Side-chain replacements in a nanobody modelled against a VapC family toxin

Target, a type II toxin-antitoxin system VapC family toxin from Actinomycetota: MARTLDEGRLILNPVVYSEVSVGFASIESLDEALPPEDYEREDVPFEAAFLAGKAFLAYRKRGGEKRSPLPDFFIGAHAAVRKYRLLTRDTTRYRAYFPTVELIAP

Starting binder, a 118-residue nanobody (VHH): QVQLVESGGGLVRPGGSLRLSCAASGSISLILGSGWYRQAPGKQRELVARITSVGKTAYADSVKGRFTISRDNAKNAVYLQMNSLKPEDTAVYYCNALIKGDPYRLYWGQGTQVTVSS

Computed backbone of the complex, before any changes:
Amino acid sequence: MARTLDEGRLILNPVVYSEVSVGFASIESLDEALPPEDYEREDVPFEAAFLAGKAFLAYRKRGGEKRSPLPDFFIGAHAAVRKYRLLTRDTTRYRAYFPTVELIAP
Amino acid sequence: QVQLVESGGGLVRPGGSLRLSCAASGSISLILGSGWYRQAPGKQRELVARITSVGKTAYADSVKGRFTISRDNAKNAVYLQMNSLKPEDTAVYYCNALIKGDPYRLYWGQGTQVTVSS
Repeated sequence: MARTLDEGRLILNPVVYSEVSVGFASIESLDEALPPEDYEREDVPFEAAFLAGKAFLAYRKRGGEKRSPLPDFFIGAHAAVRKYRLLTRDTTRYRAYFPTVELIAP
Repeated sequence: QVQLVESGGGLVRPGGSLRLSCAASGSISLILGSGWYRQAPGKQRELVARITSVGKTAYADSVKGRFTISRDNAKNAVYLQMNSLKPEDTAVYYCNALIKGDPYRLYWGQGTQVTVSS
């Protein structure tokens, strides 16, 4: 999940929204849990999508077995392009592919 | 499996105070957000207060200034301090938490009864 430096603002993109949606039966129930007042929605910029593709290329060169870009590449690239800090406890992949992104572990 | 357990409910006189606790048990990765909801007989469940992973809060108008939501990340717990209680606050109070996992899931507690009565 991407986060701004403006204290208490949380940025969601469609990729994070999709990951969260797996546990919800309806858009209405998910929007209730992630209200726009608390979780600001922002599309993934095309610059970030390009960077995600480059991260995936590096992943494949290191022997990665997935045949399409992983969600983490879009999430990390979005934070990199917008200079957001990224809220996560899974730091290994983000440090490997997006070393300039500051990670916050809650 | 994660379970949320509410505690702290009970019977209290008008003007009194109660502190509700919501503790998450099990292996907890990351709580993205949590809230307290209430449901009185014959009414729909309504939001009372919510808090995000970074501490941003929001309150229902009916409880602003009287109720305070807080969290303790080390204990994976969320609290609702309820002051200046009124009979209209009588309800079953539920906590929820959106917890990161594979997949993310919204968990609900079983509820705890709060009764404000002379």

Residues are numbered sequentially along each chain, not by an antibody scheme. In the starting model, the binder's CDR3 loop covered target Glu19, Val20 and Val22 on a helix, together with Phe24 and Leu34. CDR2 faced target Leu10 and the stretch from Pro35 to Tyr39, including acidic Glu37 and Asp38. CDR1 reached target Met1, Tyr39, Arg89 and Pro106.

All structures and binding effects described here were computed, not measured in a laboratory. Each variant was made from, and compared with, the best design so far, called the template.

(1) The predicted effect of Tyr104→Gln was to reduce binding sharply. This CDR3 tyrosine had rested against target Glu19 and Val20, whereas the variant could not be placed reliably. A flexible, polar amide was probably a poor substitute for a broad ring.

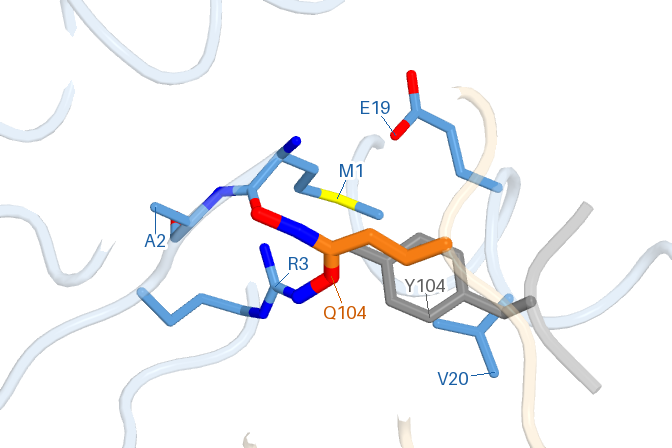
Tyr104→Gln near target Glu19 and Val20, with the old side chain in gray, the new one in orange and target residues in blue. Throughout, dashed lines are the polar contacts of just the one model drawn; only those that persist from model to model count as bonds in the text.

(2) Tyr104→Phe left the binder predicted to hold the target about as before. The ring kept target Val20 but lost Glu19, and binder Ile28 gained a backbone hydrogen bond to target Arg89. The hydroxyl appeared dispensable in this pose. The template was unchanged.

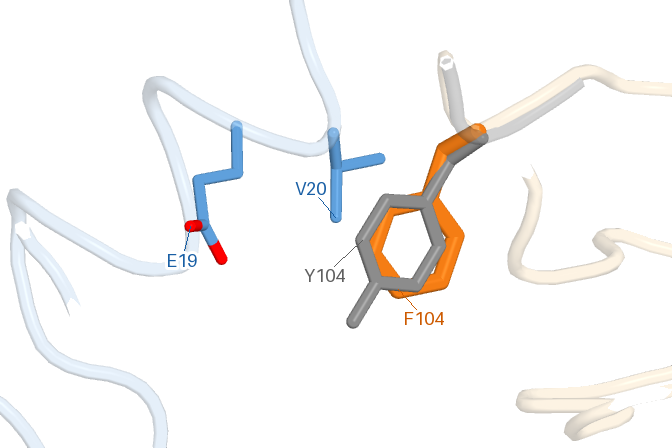
Tyr104→Phe with target Glu19 and Val20.

(3) The binder with Tyr104→Leu was predicted to underperform the template by a wide margin. No dependable complex emerged, suggesting that hydrophobicity alone could not replace a flat ring against target Glu19 and Val20.

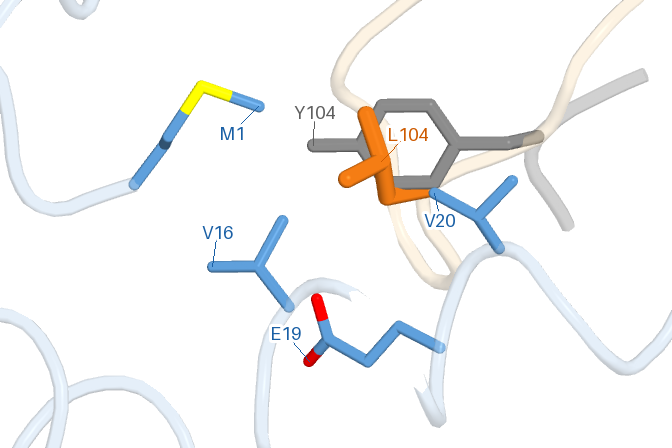
Tyr104→Leu with target Met1, Val16, Glu19 and Val20.

(4) Next came Lys56→Arg in CDR2, which made little predicted difference to binding. Arginine kept the hydrogen bond to the backbone of target Glu37 but lost lysine's packing and salt bridge with Asp38. That ion pair seemed to add little here. The replacement was not kept.

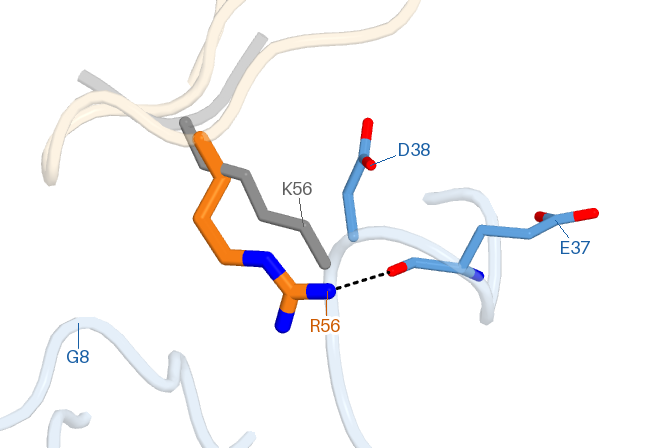
Lys56→Arg with target Gly8, Glu37 and Asp38.

(5) Lys56→His did essentially nothing to predicted binding. The shorter, largely neutral histidine made a hydrogen bond to target Asp38 in place of lysine's contacts with Glu37 and Asp38. Different polar side chains appeared acceptable in this pose, and lysine stayed.

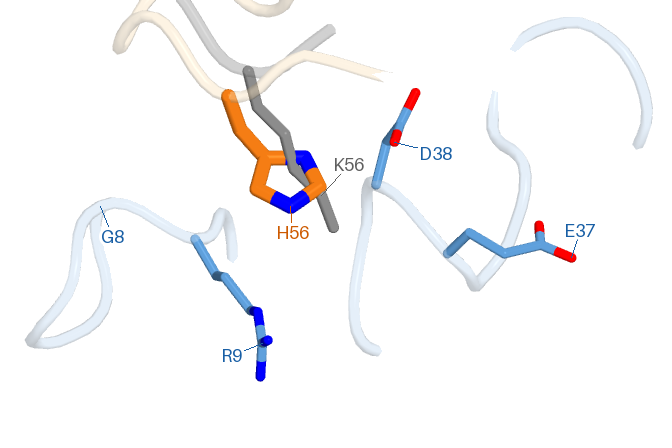
Lys56→His with target Gly8, Arg9, Glu37 and Asp38.

(6) With Pro103→Phe in CDR3, the modelled grip on the target stayed much the same. The ring touched target Val22, as proline had, while binder Ser29 lost its backbone hydrogen bond to target Arg89. The added bulk found no new partner and was not adopted.

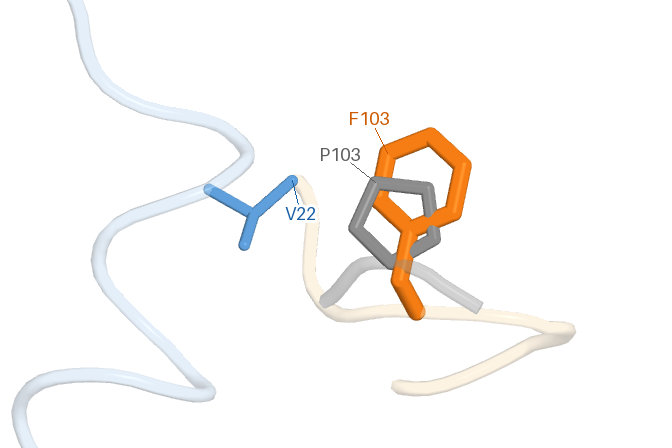
Pro103→Phe with target Val22.

(7) The Leu106→Asp variant fell far below the template in predicted binding and had no reliable placement. This CDR3 leucine had leaned on target Phe24, and a charged carboxylate was probably costly beside that nonpolar surface.

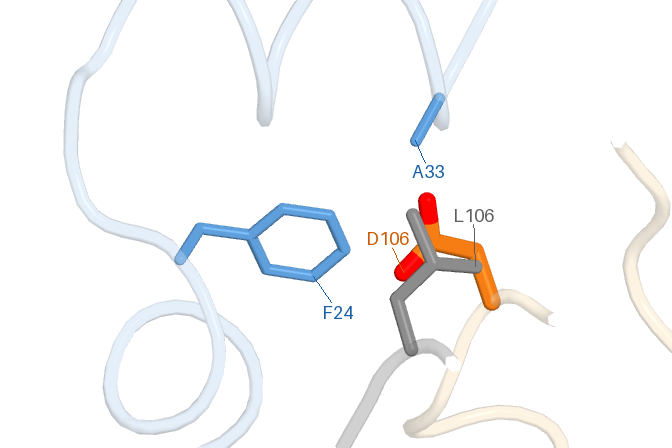
Leu106→Asp with target Phe24 and Ala33.

(8) At the same position, Leu106→Phe was predicted to help binding. Leucine had reached only target Phe24, but the ring also met Val20, Ala33 and Leu34, plausibly filling this hydrophobic patch better. The pose shifted. Binder Leu98 lost target Phe24 and Leu34, and binder Leu32 lost its hydrogen bond to Tyr39, while CDR1 gained packing against target Leu87 and Arg89. This variant became the template.

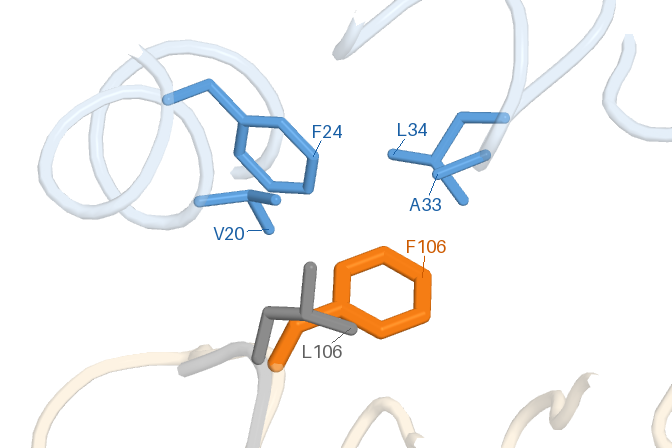
Leu106→Phe with target Val20, Phe24, Ala33 and Leu34, the two models superposed.

(9) The computed effect of Tyr104→Trp was a steep drop in binding. In the shifted pose, tyrosine lay against target Met1, Val16, Glu19 and Ile75, with hydrogen bonds to the Met1 backbone and, through its own backbone, to Glu19. The variant gave no trustworthy complex, perhaps because the indole was too large for this space.

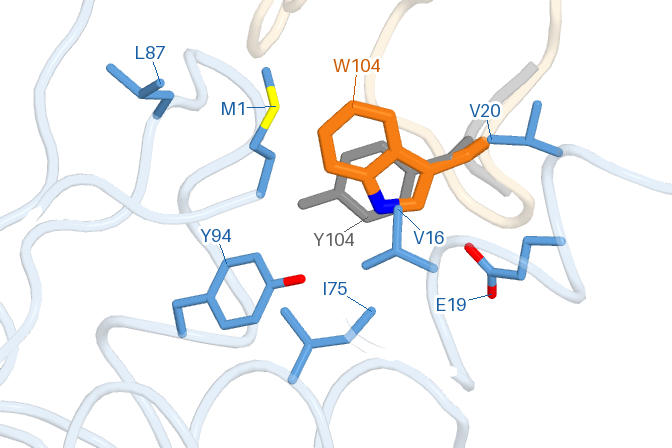
Tyr104→Trp overlaid on the template pose, with target Met1, Val16, Glu19, Val20 and Ile75.

(10) Arg105→Tyr was predicted to make the binder hold the target far less tightly, and its position became uncertain. This CDR3 arginine had only grazed target Val22, so the contacts did not explain the loss. An effect on loop shape or charge was possible.

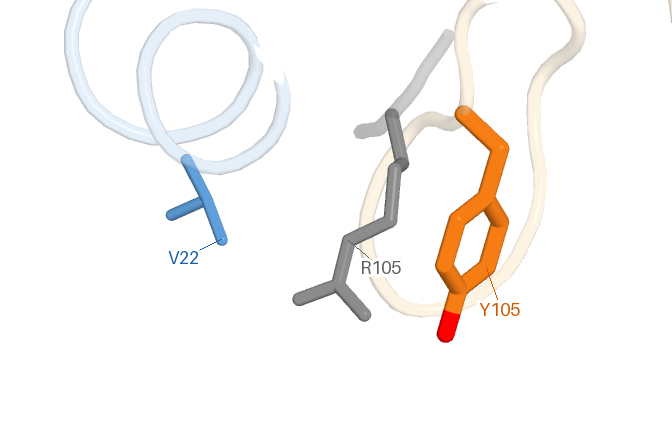
Arg105→Tyr with target Val22.

(11) The binder with Lys100→Arg in CDR3 underperformed the template in the prediction. Lysine had formed a salt bridge with target Asp72 and touched Tyr94, whereas arginine met Thr88 instead. Framework Asn73 of the binder also lost target Arg89 and Pro106. The charge was conserved, so the bulkier guanidinium probably fitted less well.

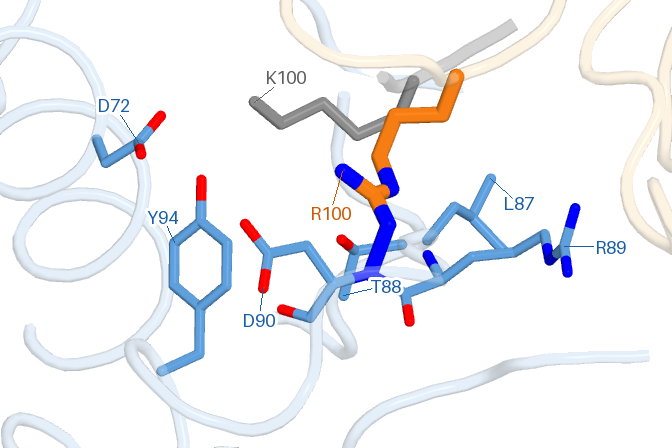
Lys100→Arg with target Asp72, Thr88 and Tyr94.

(12) Tyr104→Phe was tested again, now alongside Phe106. It hurt predicted binding severely, leaving no credible pose. Removing the hydroxyl ruled out the side-chain hydrogen bond to the target Met1 backbone, which may explain the contrast with variant 2. Tolerance in one pose did not carry over to another.

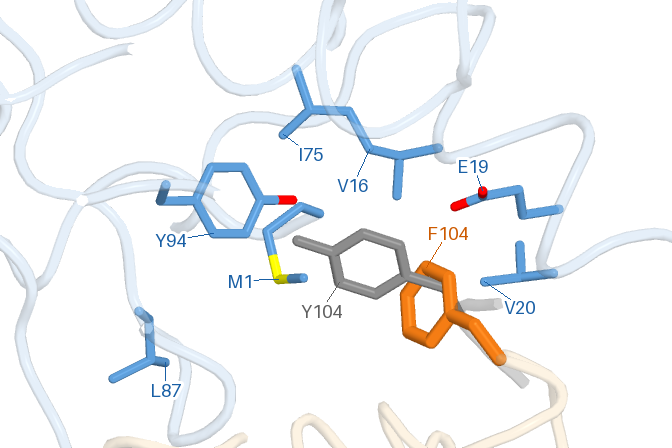
Tyr104→Phe with target Met1, Val16, Glu19, Val20 and Ile75.

(13) Val54→Gly in CDR2 greatly reduced predicted binding. Valine had been in contact with target Arg3 and Leu10, and without it the complex could not be modelled with confidence. Glycine removed that packing and may also have loosened the loop.

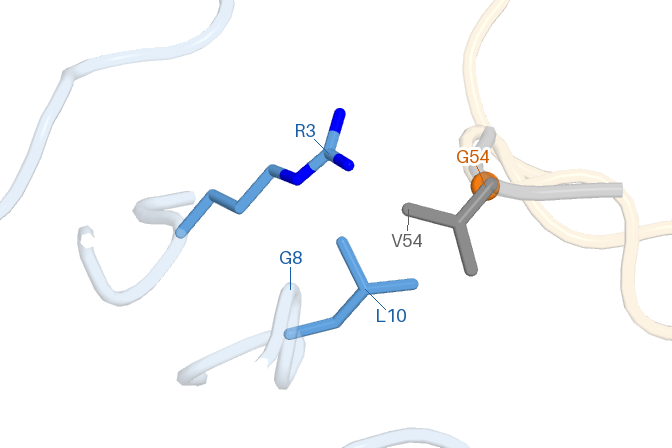
Val54→Gly overlaid on the template pose, with target Arg3, Gly8 and Leu10.

(14) With Gly33→Ser in CDR1, the binder was expected to stick much more weakly and found no reliable position. Glycine had only brushed target Tyr39, so the contacts offered little explanation. There may have been no room for a side chain, or the backbone may have needed glycine.

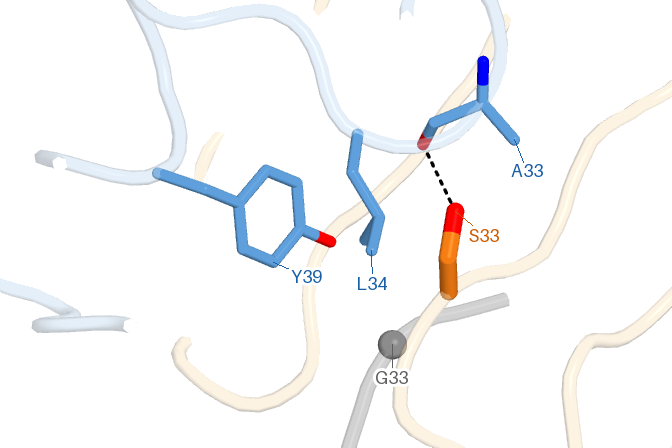
Gly33→Ser with target Ala33, Leu34 and Tyr39.

(15) The binder with Pro103→Arg was predicted to outbind the template. Arginine kept proline's contact with target Glu19 and added a hydrogen bond to the Ser68 backbone. Binder Tyr104 gained a main-chain hydrogen bond with target Val20, and binder Arg50 and Leu98 gained packing with target Asp38 and Tyr39, respectively, although CDR1 lost some with Leu87 and Arg89. A long, positive hydrogen-bond donor plausibly suited this acidic edge. The variant became the template.

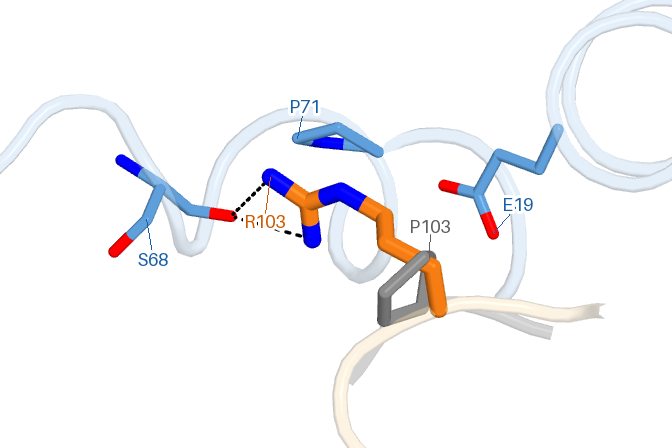
Pro103→Arg with target Glu19, Ser68 and Pro71.

(16) Tyr104→Lys followed, and it badly hurt predicted binding. Tyrosine had nestled among target Val16, Glu19 and Ile75, its backbone bonded to Glu19 and Val20. The variant had no dependable pose, suggesting that a positive charge near Glu19 could not compensate for the ring.

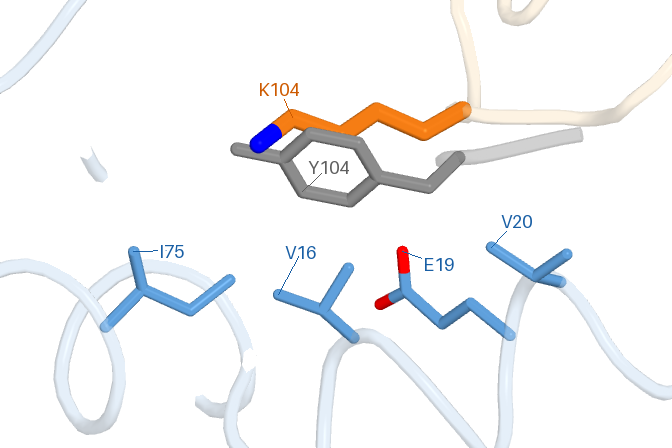
Tyr104→Lys overlaid on the template pose, with target Val16, Glu19, Val20 and Ile75.

(17) The reversion Phe106→Leu reduced predicted binding. Leucine held target Phe24 but lost Val20, Ala33 and Leu34, and binder Arg50 and Leu98 also lost packing. Contacts gained with target Met1 and Arg3 did not appear to make up for this, so phenylalanine stayed.

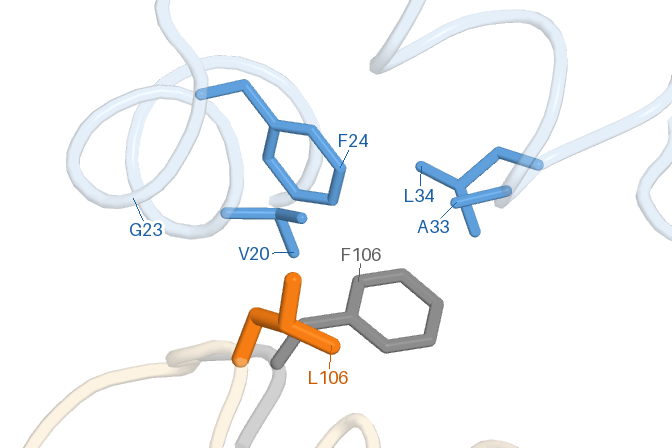
Phe106→Leu with target Val20, Phe24, Ala33 and Leu34.

(18) Lys56→Arg, retested on this template, made the binder stick more tightly in the prediction. Arginine kept lysine's contacts with target Gly8, Glu37 and Asp38, salt bridge included, and added packing with Glu7 and Arg9 and a hydrogen bond to the Glu7 backbone. Binder Leu30 and Leu32 gained contacts along target Leu87 to Arg89, while binder Asn76 lost a hydrogen bond to Arg89. Unlike in variant 4, the guanidinium bridged both target loops, which probably explained the gain. This variant became the template.

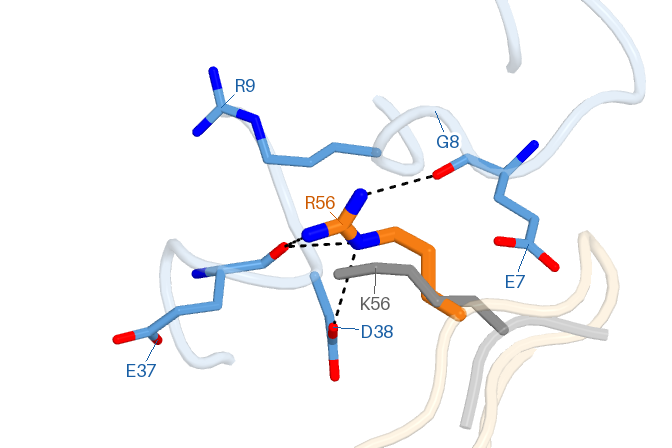
Lys56→Arg with target Glu7, Gly8, Arg9, Glu37 and Asp38.

(19) The binder with Phe106→Leu, now alongside Arg56, fell short of the template in predicted binding. Leucine again reached only target Phe24. Binder Leu30 lost target Thr88 and Arg89, and binder Leu98 lost Tyr39, although Asn76 regained its hydrogen bond. Fuller coverage of the hydrophobic patch still appeared to matter, and the template stood.

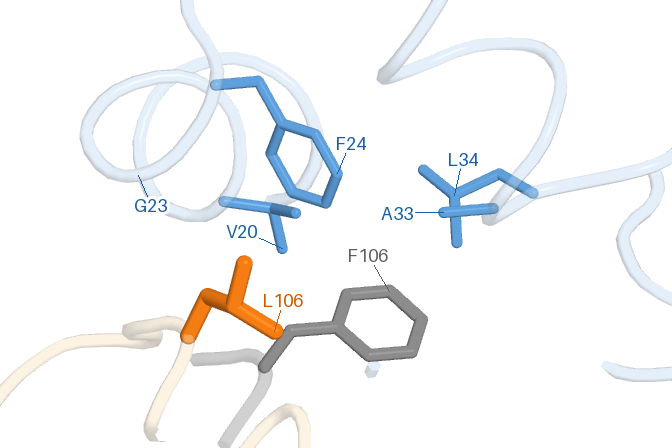
Phe106→Leu with target Val20, Gly23, Phe24, Ala33 and Leu34.

The best design was variant 18, carrying Lys56→Arg + Pro103→Arg + Leu106→Phe. It was predicted to bind far better than the start, with moderate confidence in the modelled interface.

Final binder: QVQLVESGGGLVRPGGSLRLSCAASGSISLILGSGWYRQAPGKQRELVARITSVGRTAYADSVKGRFTISRDNAKNAVYLQMNSLKPEDTAVYYCNALIKGDRYRFYWGQGTQVTVSS

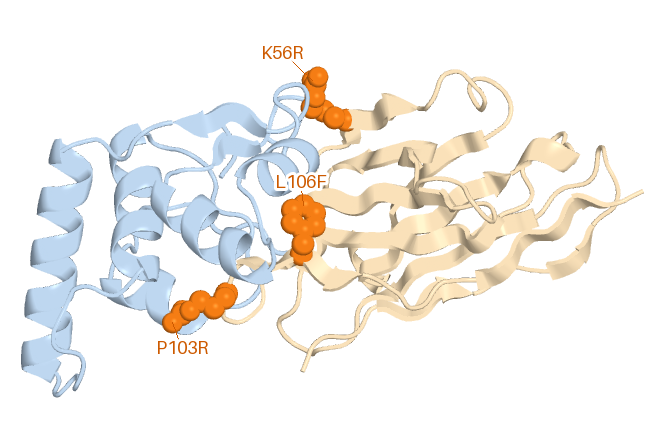
The final complex, with the target in pale blue, the binder in pale orange and the side chains that differ from the start as orange spheres.

Against this target, the predictions favored two aromatic anchors in CDR3: Phe106 over target Val20, Phe24, Ala33 and Leu34, and Tyr104 among target Val16, Glu19 and Ile75. They favored long, positive side chains at the acidic margins, with Arg103 beside target Glu19 and, once CDR3 had changed, Arg56 spanning target Glu7, Glu37 and Asp38. The Ser68 bond of Arg103 was absent from the final model, making it a doubtful feature to design for. Binder Val54 supplied nonpolar packing against target Leu10. Binder Arg50, paired with target Asp38, and the CDR1 leucines near target Leu87 also contributed contacts but were never varied.

The predictions disfavored a smaller or charged residue at binder position 106, every tested substitute for Tyr104 once Phe106 was present, and glycine at 54. They also favored keeping Gly33, Lys100 and Arg105 over the single alternative tried for each, so neither sparse contacts nor a conserved charge marked a position as safe to change.